The surface this binder covers combines a helix, strand residues and neighbouring loops, forming a hydrophobic patch with a largely acidic rim. It belongs to a DUF6894 family protein from Sphingomonadales.

Target sequence: MPRYFFHLYDDIVLHDEEGIELPDIAAARDEAVRAAREMACQEVQNGKLSLHHRIEVEDEQNRPVLTLPFKAAFAVEDKSAG

Starting minibinder, 91 residues: MLDRNVELVLARGRELASGRVSAPEFERAVRRHLREARDPDAREAIRNIGSRALEIVEENADNPGSLERKFQLFLHLQRAEKRAEEAAAAQ

Predicted complex (target, then binder):
């Protein structure tokens, strides 16, 4: 089963040294979405939300196979904007 | 089918990552669910989830609310969940 590495890019870079075995790139995308949502929620507790941050996913050959910006992990809705 | 005790330890681990439970509270939950789990694979999963999560907490003791701690805990719990699901499916 392929192994994917999930790196968080914000003001600092947090590297995934161990990786996660997942069946394909679609599963890796789902994990990246989940990671982005979880990290965004934690930032809100500190009074901050940095939607320009991203998760970069690499394969076992250290090739970037997916880039997921936080803003791609959810939709922002503002009902007051007509 | 994920063992109930494994599910509960993973849920408590996510609360640890979010800061909703303390490390001592989490450790107590790990011990309780380890005692309650009967399946050897589930017991080993609980032990591994607990020990690695507490190691991450100690490695980040200088910055307990840090994004690094939260991200490391998140990745650990995701890996642990996937491993446990694979083990259950192999039965």
């Amino acid at each position: 089963m392929p192994r994917y590495f999930f790196h968080l890019y914000d003001d600092i870079v947090l590297h995934d040294e161990e990786g996660i075995e997942l069946p394909d790139i679609a599963a890796a995308r789902d994990e990246a979405v989940r990671a982005a949502r979880e990290m965004a929620c934690q930032e809100v507790q500190n009074g901050k939300l940095s939607l320009h941050h991203r998760i970069e996913v690499e394969d076992e050959q250290n090739r970037p196979v997916l880039t997921l910006p936080f803003k791609a992990a959810f939709a922002v809705e503002d009902k007051s904007a007509g | 089918m994920l063992d109930r005790n494994v599910e509960l330890v993973l849920a408590r681990g996510r609360e640890l990552a979010s800061g909703r439970v303390s490390a001592p509270e989490f450790e107590r939950a790990v011990r309780r669910h380890l005692r309650e789990a009967r399946d050897p694979d589930a017991r080993e999963a609980i032990r591994n989830i607990g020990s690695r999560a507490l190691e991450i907490v100690e490695e980040n003791a200088d910055n307990p609310g840090s994004l690094e701690r939260k991200f490391q805990l998140f990745l650990h719990l995701q890996r642990a969940e996937k491993r446990a699901e694979e083990a259950a499916a192999a039965q």

The binder's fourth helix lies across target L8, L14 and M39, reaching toward target D16, E18 and E31. All structures and binding effects here are computed predictions, and none has been measured. Each round mutates the best design so far, called the reference, and is judged against it.

## Round 1: E68->W

Binder E68 rests against target L14. What happens if a large, hydrophobic tryptophan takes its place?

The mutation is predicted to be very harmful and is dropped. No reliable bound arrangement emerges, so we can only infer that the ring may be too bulky here.

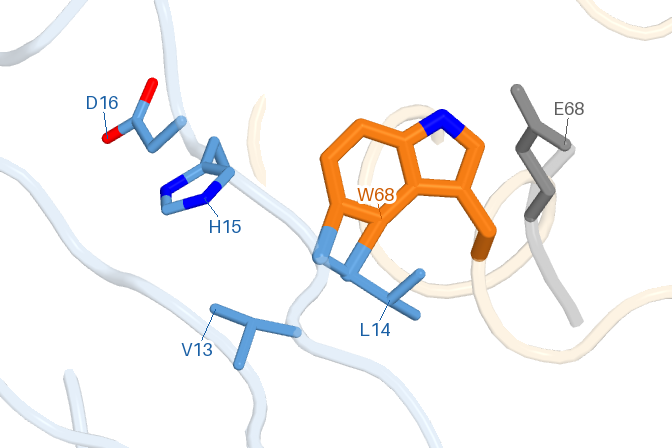
Binder E68->W, with the old side chain gray, the new one orange, and target V13, L14, H15 and D16 blue. Throughout, dashed lines are the polar contacts of just the one model drawn; the text follows the consensus of the predictions, so the two can differ.

## Round 2: L67->E and F71->V

Binder L67 and F71 both touch target L8, L14 and M39. How do glutamate and valine fare there?

Together they are predicted to weaken binding greatly, and neither is kept. The binder's placement becomes uncertain. A charge beside the hydrophobic patch, the loss of the ring, or both could be responsible.

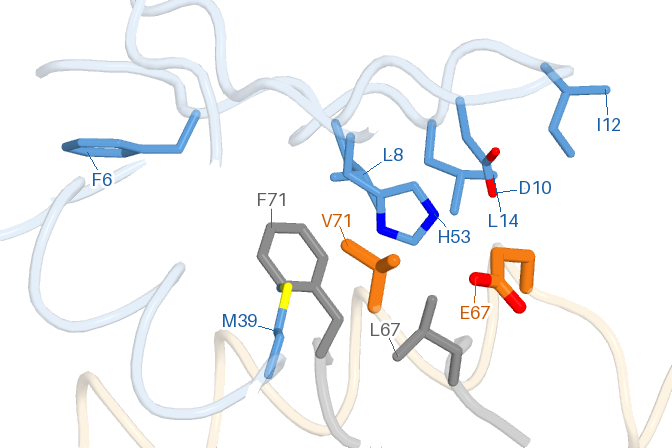
Binder L67->E and F71->V near target L8, L14 and M39.

## Round 3: F71->R and E86->D

Binder F71 sits on the hydrophobic patch, while E86 lies near the like charge of target E21. What follows from making the first an arginine and shortening the second?

The pair is predicted to be very harmful, so the reference stands. No dependable complex is modelled. Burying arginine's charge is a plausible cause, though its effect is not isolated.

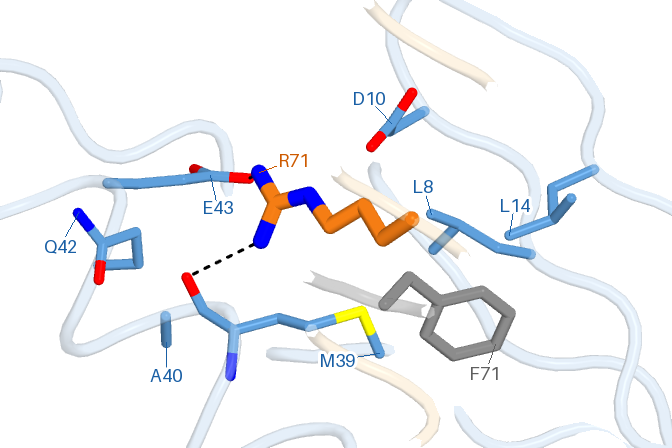
Binder F71->R near target L8, L14 and M39.

## Round 4: E68->S

How does a small, polar serine compare with binder E68 beside target L14?

It is predicted to weaken binding, and glutamate stays. There are no trustworthy contacts to interpret, but serine's low helix propensity may unsettle the binding helix.

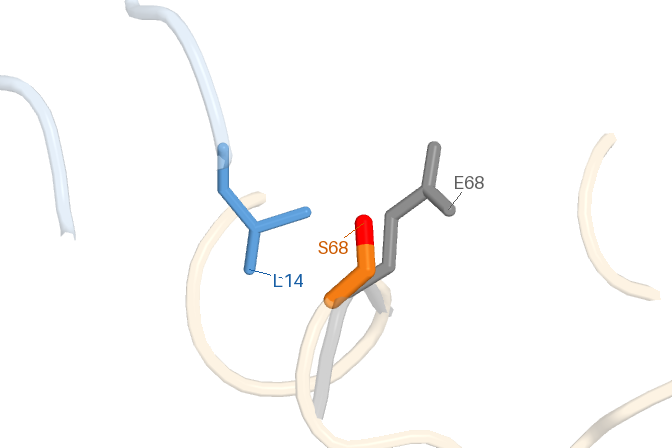
Binder E68->S, overlaid on the reference's pose, beside target L14.

## Round 5: K70->H and F71->R

Binder K70 hydrogen-bonds to target Q42, and F71 contacts target L8, L14 and M39. What do histidine and arginine do in their places?

Binding is predicted to weaken sharply, and both are discarded. The bound geometry is again unresolved. Suspicion falls on F71->R, shared with round 3, although neither round tests it alone.

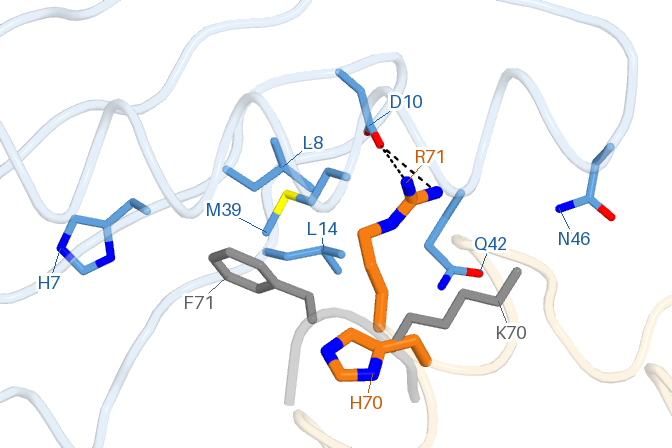
Binder K70->H and F71->R near target L8, L14, M39 and Q42.

## Round 6: E68->D

Aspartate keeps the charge of binder E68 on a shorter side chain. Does that matter next to target L14?

The change is predicted to be harmful and is set aside. The model finds no convincing placement. Charge alone seems insufficient, perhaps because aspartate, like serine, forms helices poorly.

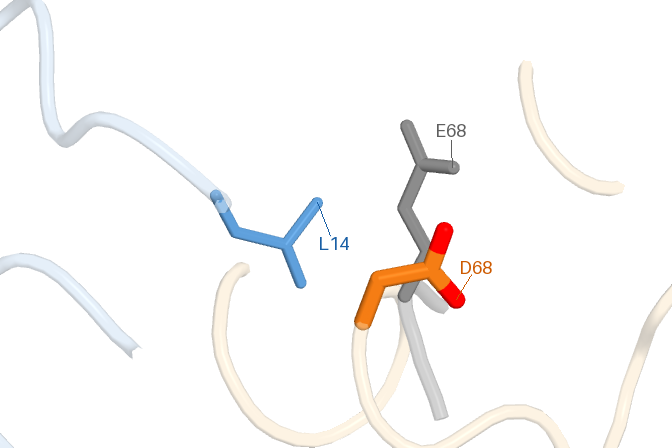
Binder E68->D beside target L14.

## Round 7: R79->G

Binder R79 forms salt bridges with target D16 and E18 and lies along target G19 and I20. What if its side chain is removed?

The mutation is predicted to be harmless but brings no gain, so R79 remains. Glycine only grazes target I20, while binder F71 picks up target H7. Exposed salt bridges may be worth little here, since water competes for the charges.

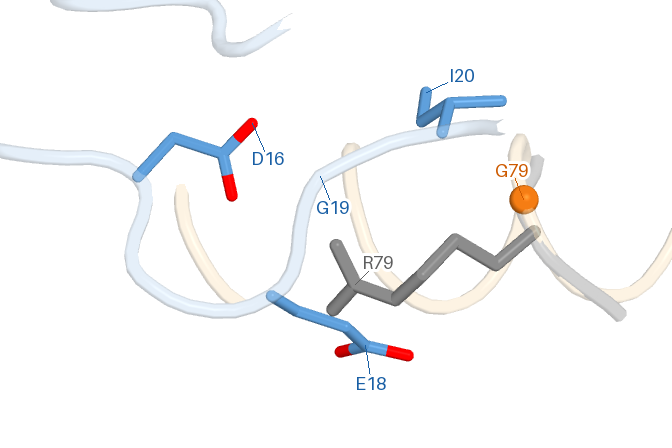
Binder R79->G with target D16, E18, G19 and I20.

## Round 8: Q78->R

Binder Q78 hydrogen-bonds to target E31. How does a positive charge play out here?

Arginine is predicted to strengthen binding, and this design becomes the reference. R78 makes a salt bridge with target E31 and leans on target R34 despite their like charges. Binder K82 is no longer close to that arginine, and binder E68, F71 and Q72 gain contacts with target I12, H7 and L14, respectively. The new charge pair probably outweighs the nearby repulsion.

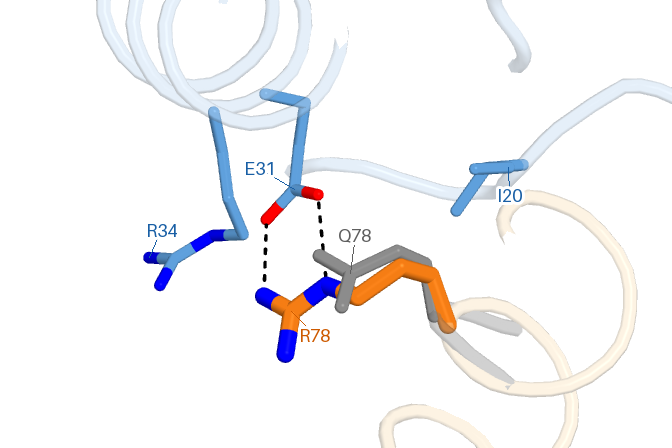
Binder Q78->R with target I20, E31 and R34.

## Round 9: L75->Y

In this reference, binder L75 nestles against target F6 and D16. What does tyrosine do to that fit?

It is predicted to be very harmful, and leucine is retained. The complex cannot be modelled with confidence. A long, rigid ring may need more room than the site offers.

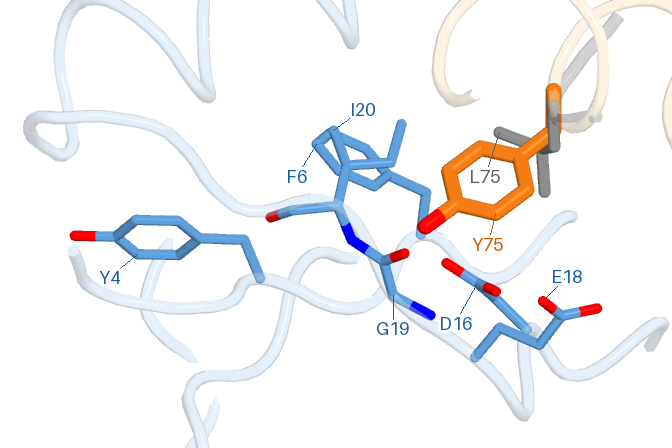
Binder L75->Y, overlaid on the reference's pose, near target F6, D16 and I20.

## Round 10: L67->S

Binder L67 now touches target L8 and M39. What comes of trading it for a small, polar serine?

The trade is predicted to be helpful and joins Q78->R in the reference. S67 just brushes target D10, L14 and M39, while binder Q72 loses target L14 and binder F74 loses target M39. These contacts do not explain the gain, but leucine is evidently dispensable here.

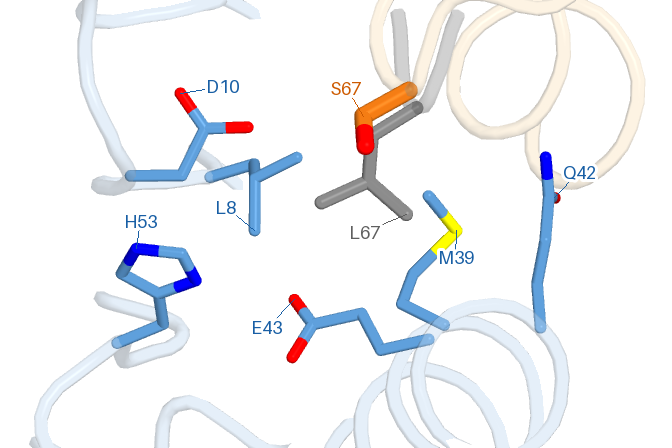
Binder L67->S near target L8, D10 and M39.

## Round 11: R14->Q and K70->H

Binder R14, on the first helix, has no lasting contact with the target. Binder K70 lies against target E38, M39 and Q42, forming a salt bridge with E38. What if they become glutamine and histidine?

The pair is predicted to strengthen binding greatly, and both enter the reference. H70 keeps lysine's neighbours and hydrogen-bonds to target E38, which binder Q14 skims. Binder R78 stops leaning on target R34. Histidine may fit the target helix more snugly, but either mutation could account for the gain.

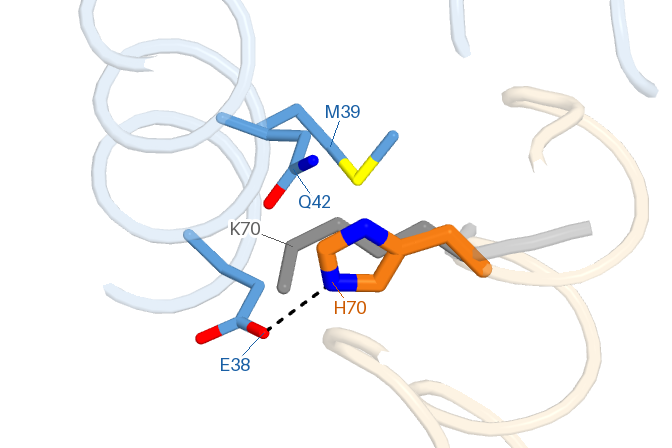
Binder K70->H with target E38, M39 and Q42.

## Round 12: H70->N

Binder H70 spans target E38, M39 and Q42. How does asparagine, which can also form hydrogen bonds, compare?

It is predicted to weaken binding, so histidine stays. N70 contacts only target Q42, hydrogen-bonding to it, as does the backbone of binder A17. The ring's reach to target E38 and M39 seems more valuable than these new bonds.

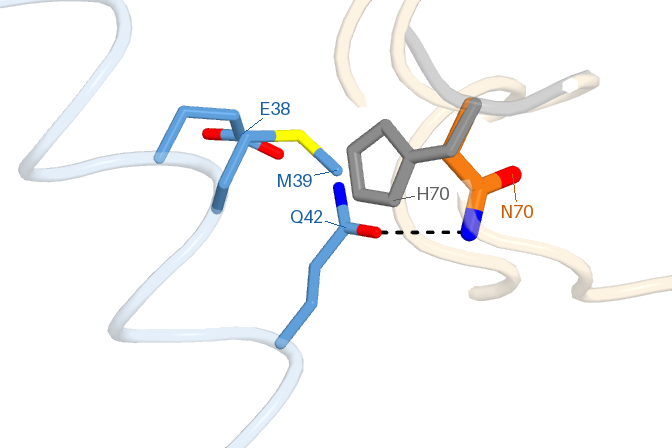
Binder H70->N with target E38, M39 and Q42.

## Round 13: L75->V

Binder L75 presses against target D16. Does trimming it to valine make a difference?

The mutation is predicted to be very harmful and is rejected. V75 hardly reaches D16, binder R52 loses its salt bridge to target E18, and binder F71 loses target I55. Taken with tyrosine, this suggests a site sized for leucine.

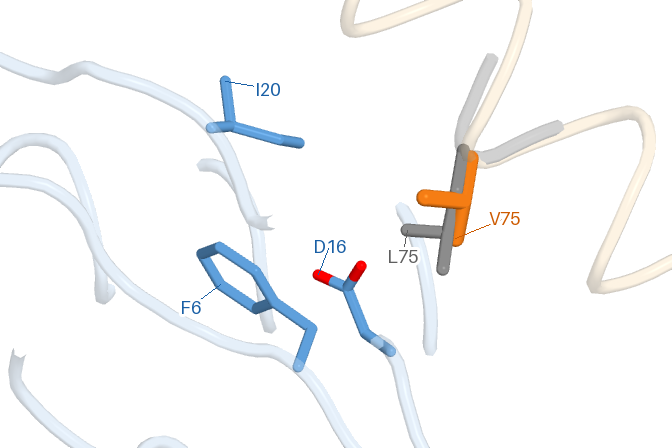
Binder L75->V with target F6, D16 and I20.

## Round 14: F74->Y

Binder F74 lies on the target helix at R34, A35 and E38. What does an added hydroxyl do?

It is predicted to be harmless, with no clear benefit, and F74 remains. Y74 preserves those contacts and hydrogen-bonds to the backbone of target A35, while binder R78 settles against target R34 again. The new bond may merely repay the cost of taking the hydroxyl out of water.

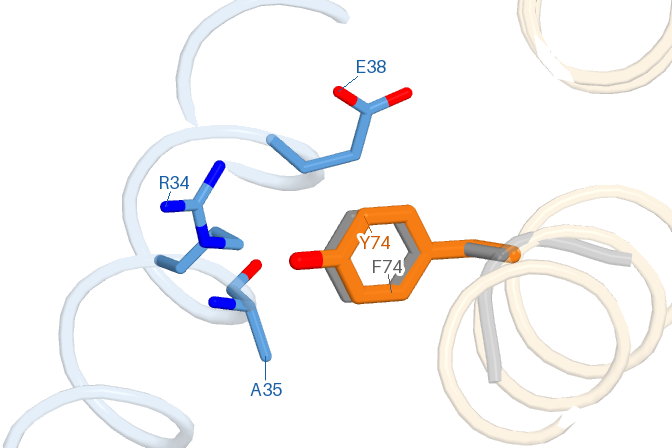
Binder F74->Y with target R34, A35 and E38.

## Round 15: E68->A

Binder E68 still rests on target L14. How does alanine fare in its place?

The swap is predicted to leave binding about the same, and the reference is unchanged. A68 also touches L14. Unlike serine and aspartate, alanine favors helices, so helix stability may matter more here than charge, although those variants were made on an earlier reference.

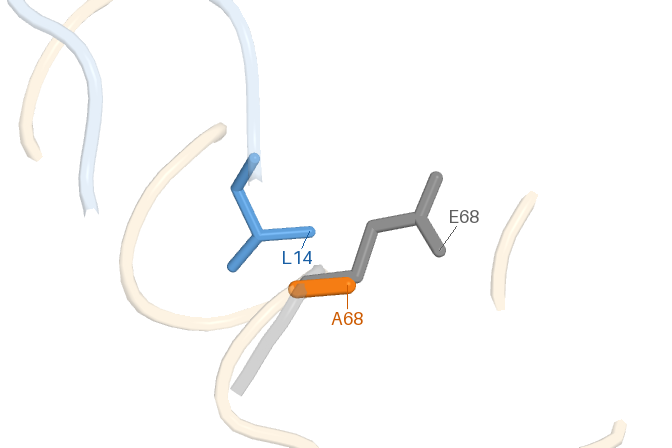
Binder E68->A beside target L14.

## Round 16: E68->F

What if target L14 meets a phenylalanine instead of binder E68?

Binding is predicted to weaken greatly, so glutamate is kept. Yet F68 contacts target L8, I12, V13 and L14, and binder Q72 and R78 gain contacts with target L14 and R34, respectively. The broader contact does not explain the loss. As with tryptophan, accommodating a large ring may strain the fit.

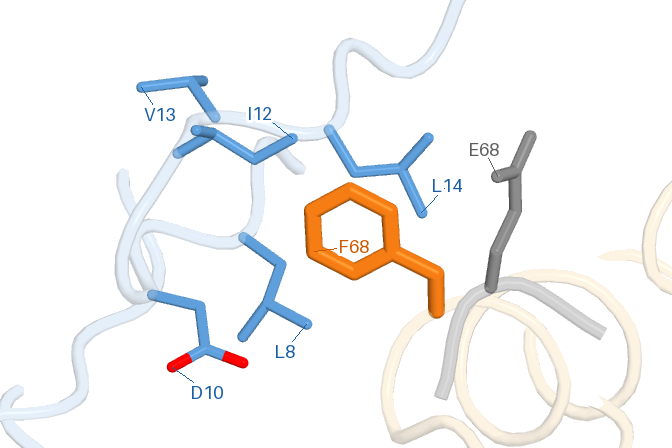
Binder E68->F near target L8, I12, V13 and L14.

## Round 17: E86->D

Binder E86 touches target M1 and sits near the negative charge of target E21. What does shortening it do on its own?

Aspartate is predicted to be harmless, though no improvement, and is not adopted. D86 makes only glancing contact with M1, and binder R78 regains contact with target R34. This position seems peripheral, which further implicates F71->R in round 3.

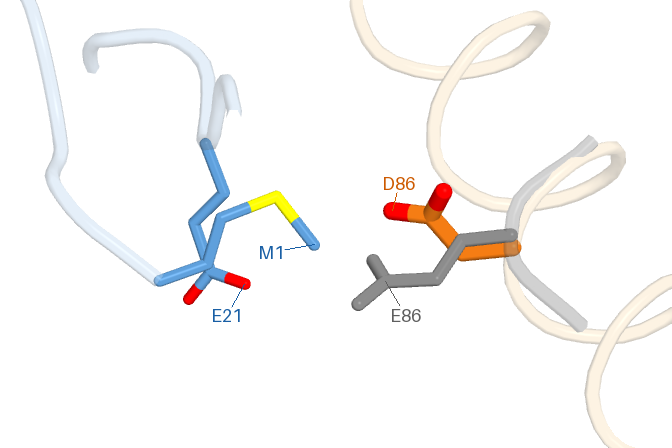
Binder E86->D with target M1 and E21.

## Round 18: F74->I

Binder F74 covers target R34, A35 and E38. How does a branched, non-aromatic side chain serve there?

Isoleucine is predicted to be very harmful, and the reference holds. It meets target A35, E38 and M39 but misses R34. Despite some new contacts elsewhere, binder H70 loses its hydrogen bond to target E38, and binder K82 loses target I20. The flat ring probably helps seat the whole helix.

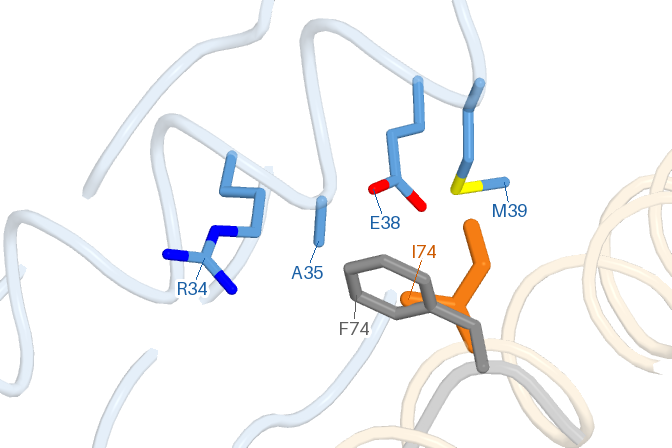
Binder F74->I with target R34, A35, E38 and M39.

## Round 19: F74->M

Methionine is longer and more flexible than isoleucine. What happens when it replaces binder F74 against target R34, A35 and E38?

It too is predicted to weaken binding sharply and is dropped. M74 likewise exchanges target R34 for M39. Binder R79 gains target I20 but loses its hydrogen bond to the backbone of target G19, and binder K82 parts from I20. Since tyrosine is tolerated, the site appears to need an aromatic ring.

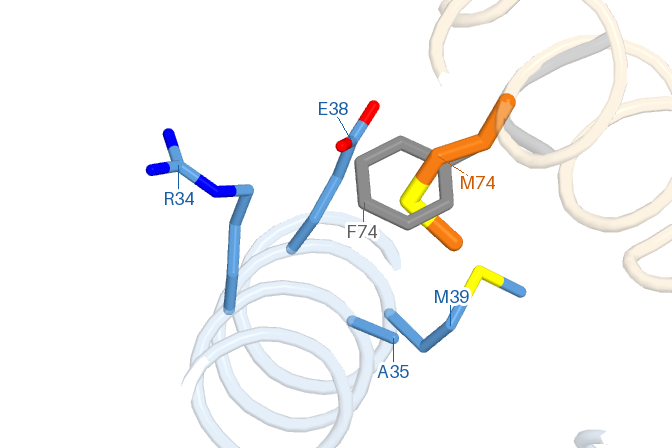
Binder F74->M with target R34, A35, E38 and M39.

## What this target wants

The best design is the reference from round 11, carrying R14->Q, L67->S, K70->H and Q78->R. Its interface is modelled with confidence, and it is predicted to bind far better than the start.

Final sequence: MLDRNVELVLARGQELASGRVSAPEFERAVRRHLREARDPDAREAIRNIGSRALEIVEENADNPGSSERHFQLFLHLRRAEKRAEEAAAAQ

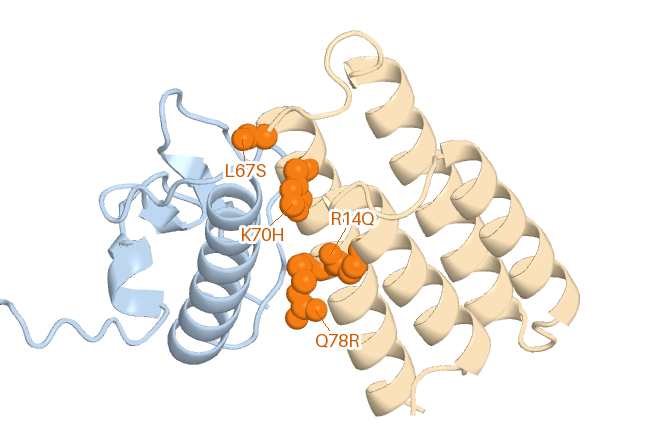
The final complex, with the target pale blue, the binder pale orange and the side chains that differ from the start as orange spheres.

The predictions favor a binder helix with a closely fitted hydrophobic centre. F71 covers target F6, H7, L8, L14, M39 and I55, phenylalanine or tyrosine at 74 lies along the target helix, and leucine at 75 meets target D16.

Around that centre they favor polar binder residues: serine over leucine at 67, histidine at 70 facing target E38, and arginine at 78 joining K82 at target E31. Histidine's advantage over lysine is seen only together with R14->Q. Binder R52 and R79 pair with the target's acidic loop, though R79 appears dispensable in the starting design. Position 68 accepts helix-friendly glutamate or alanine, and 86 accepts either acid.

The predictions argue against large rings, serine or aspartate at binder position 68, asparagine at 70, isoleucine or methionine at 74, and tyrosine or valine at 75. Replacing F71 also looks costly, though it is never tested alone. On this surface, added contacts or hydrogen bonds do not by themselves bring stronger predicted binding.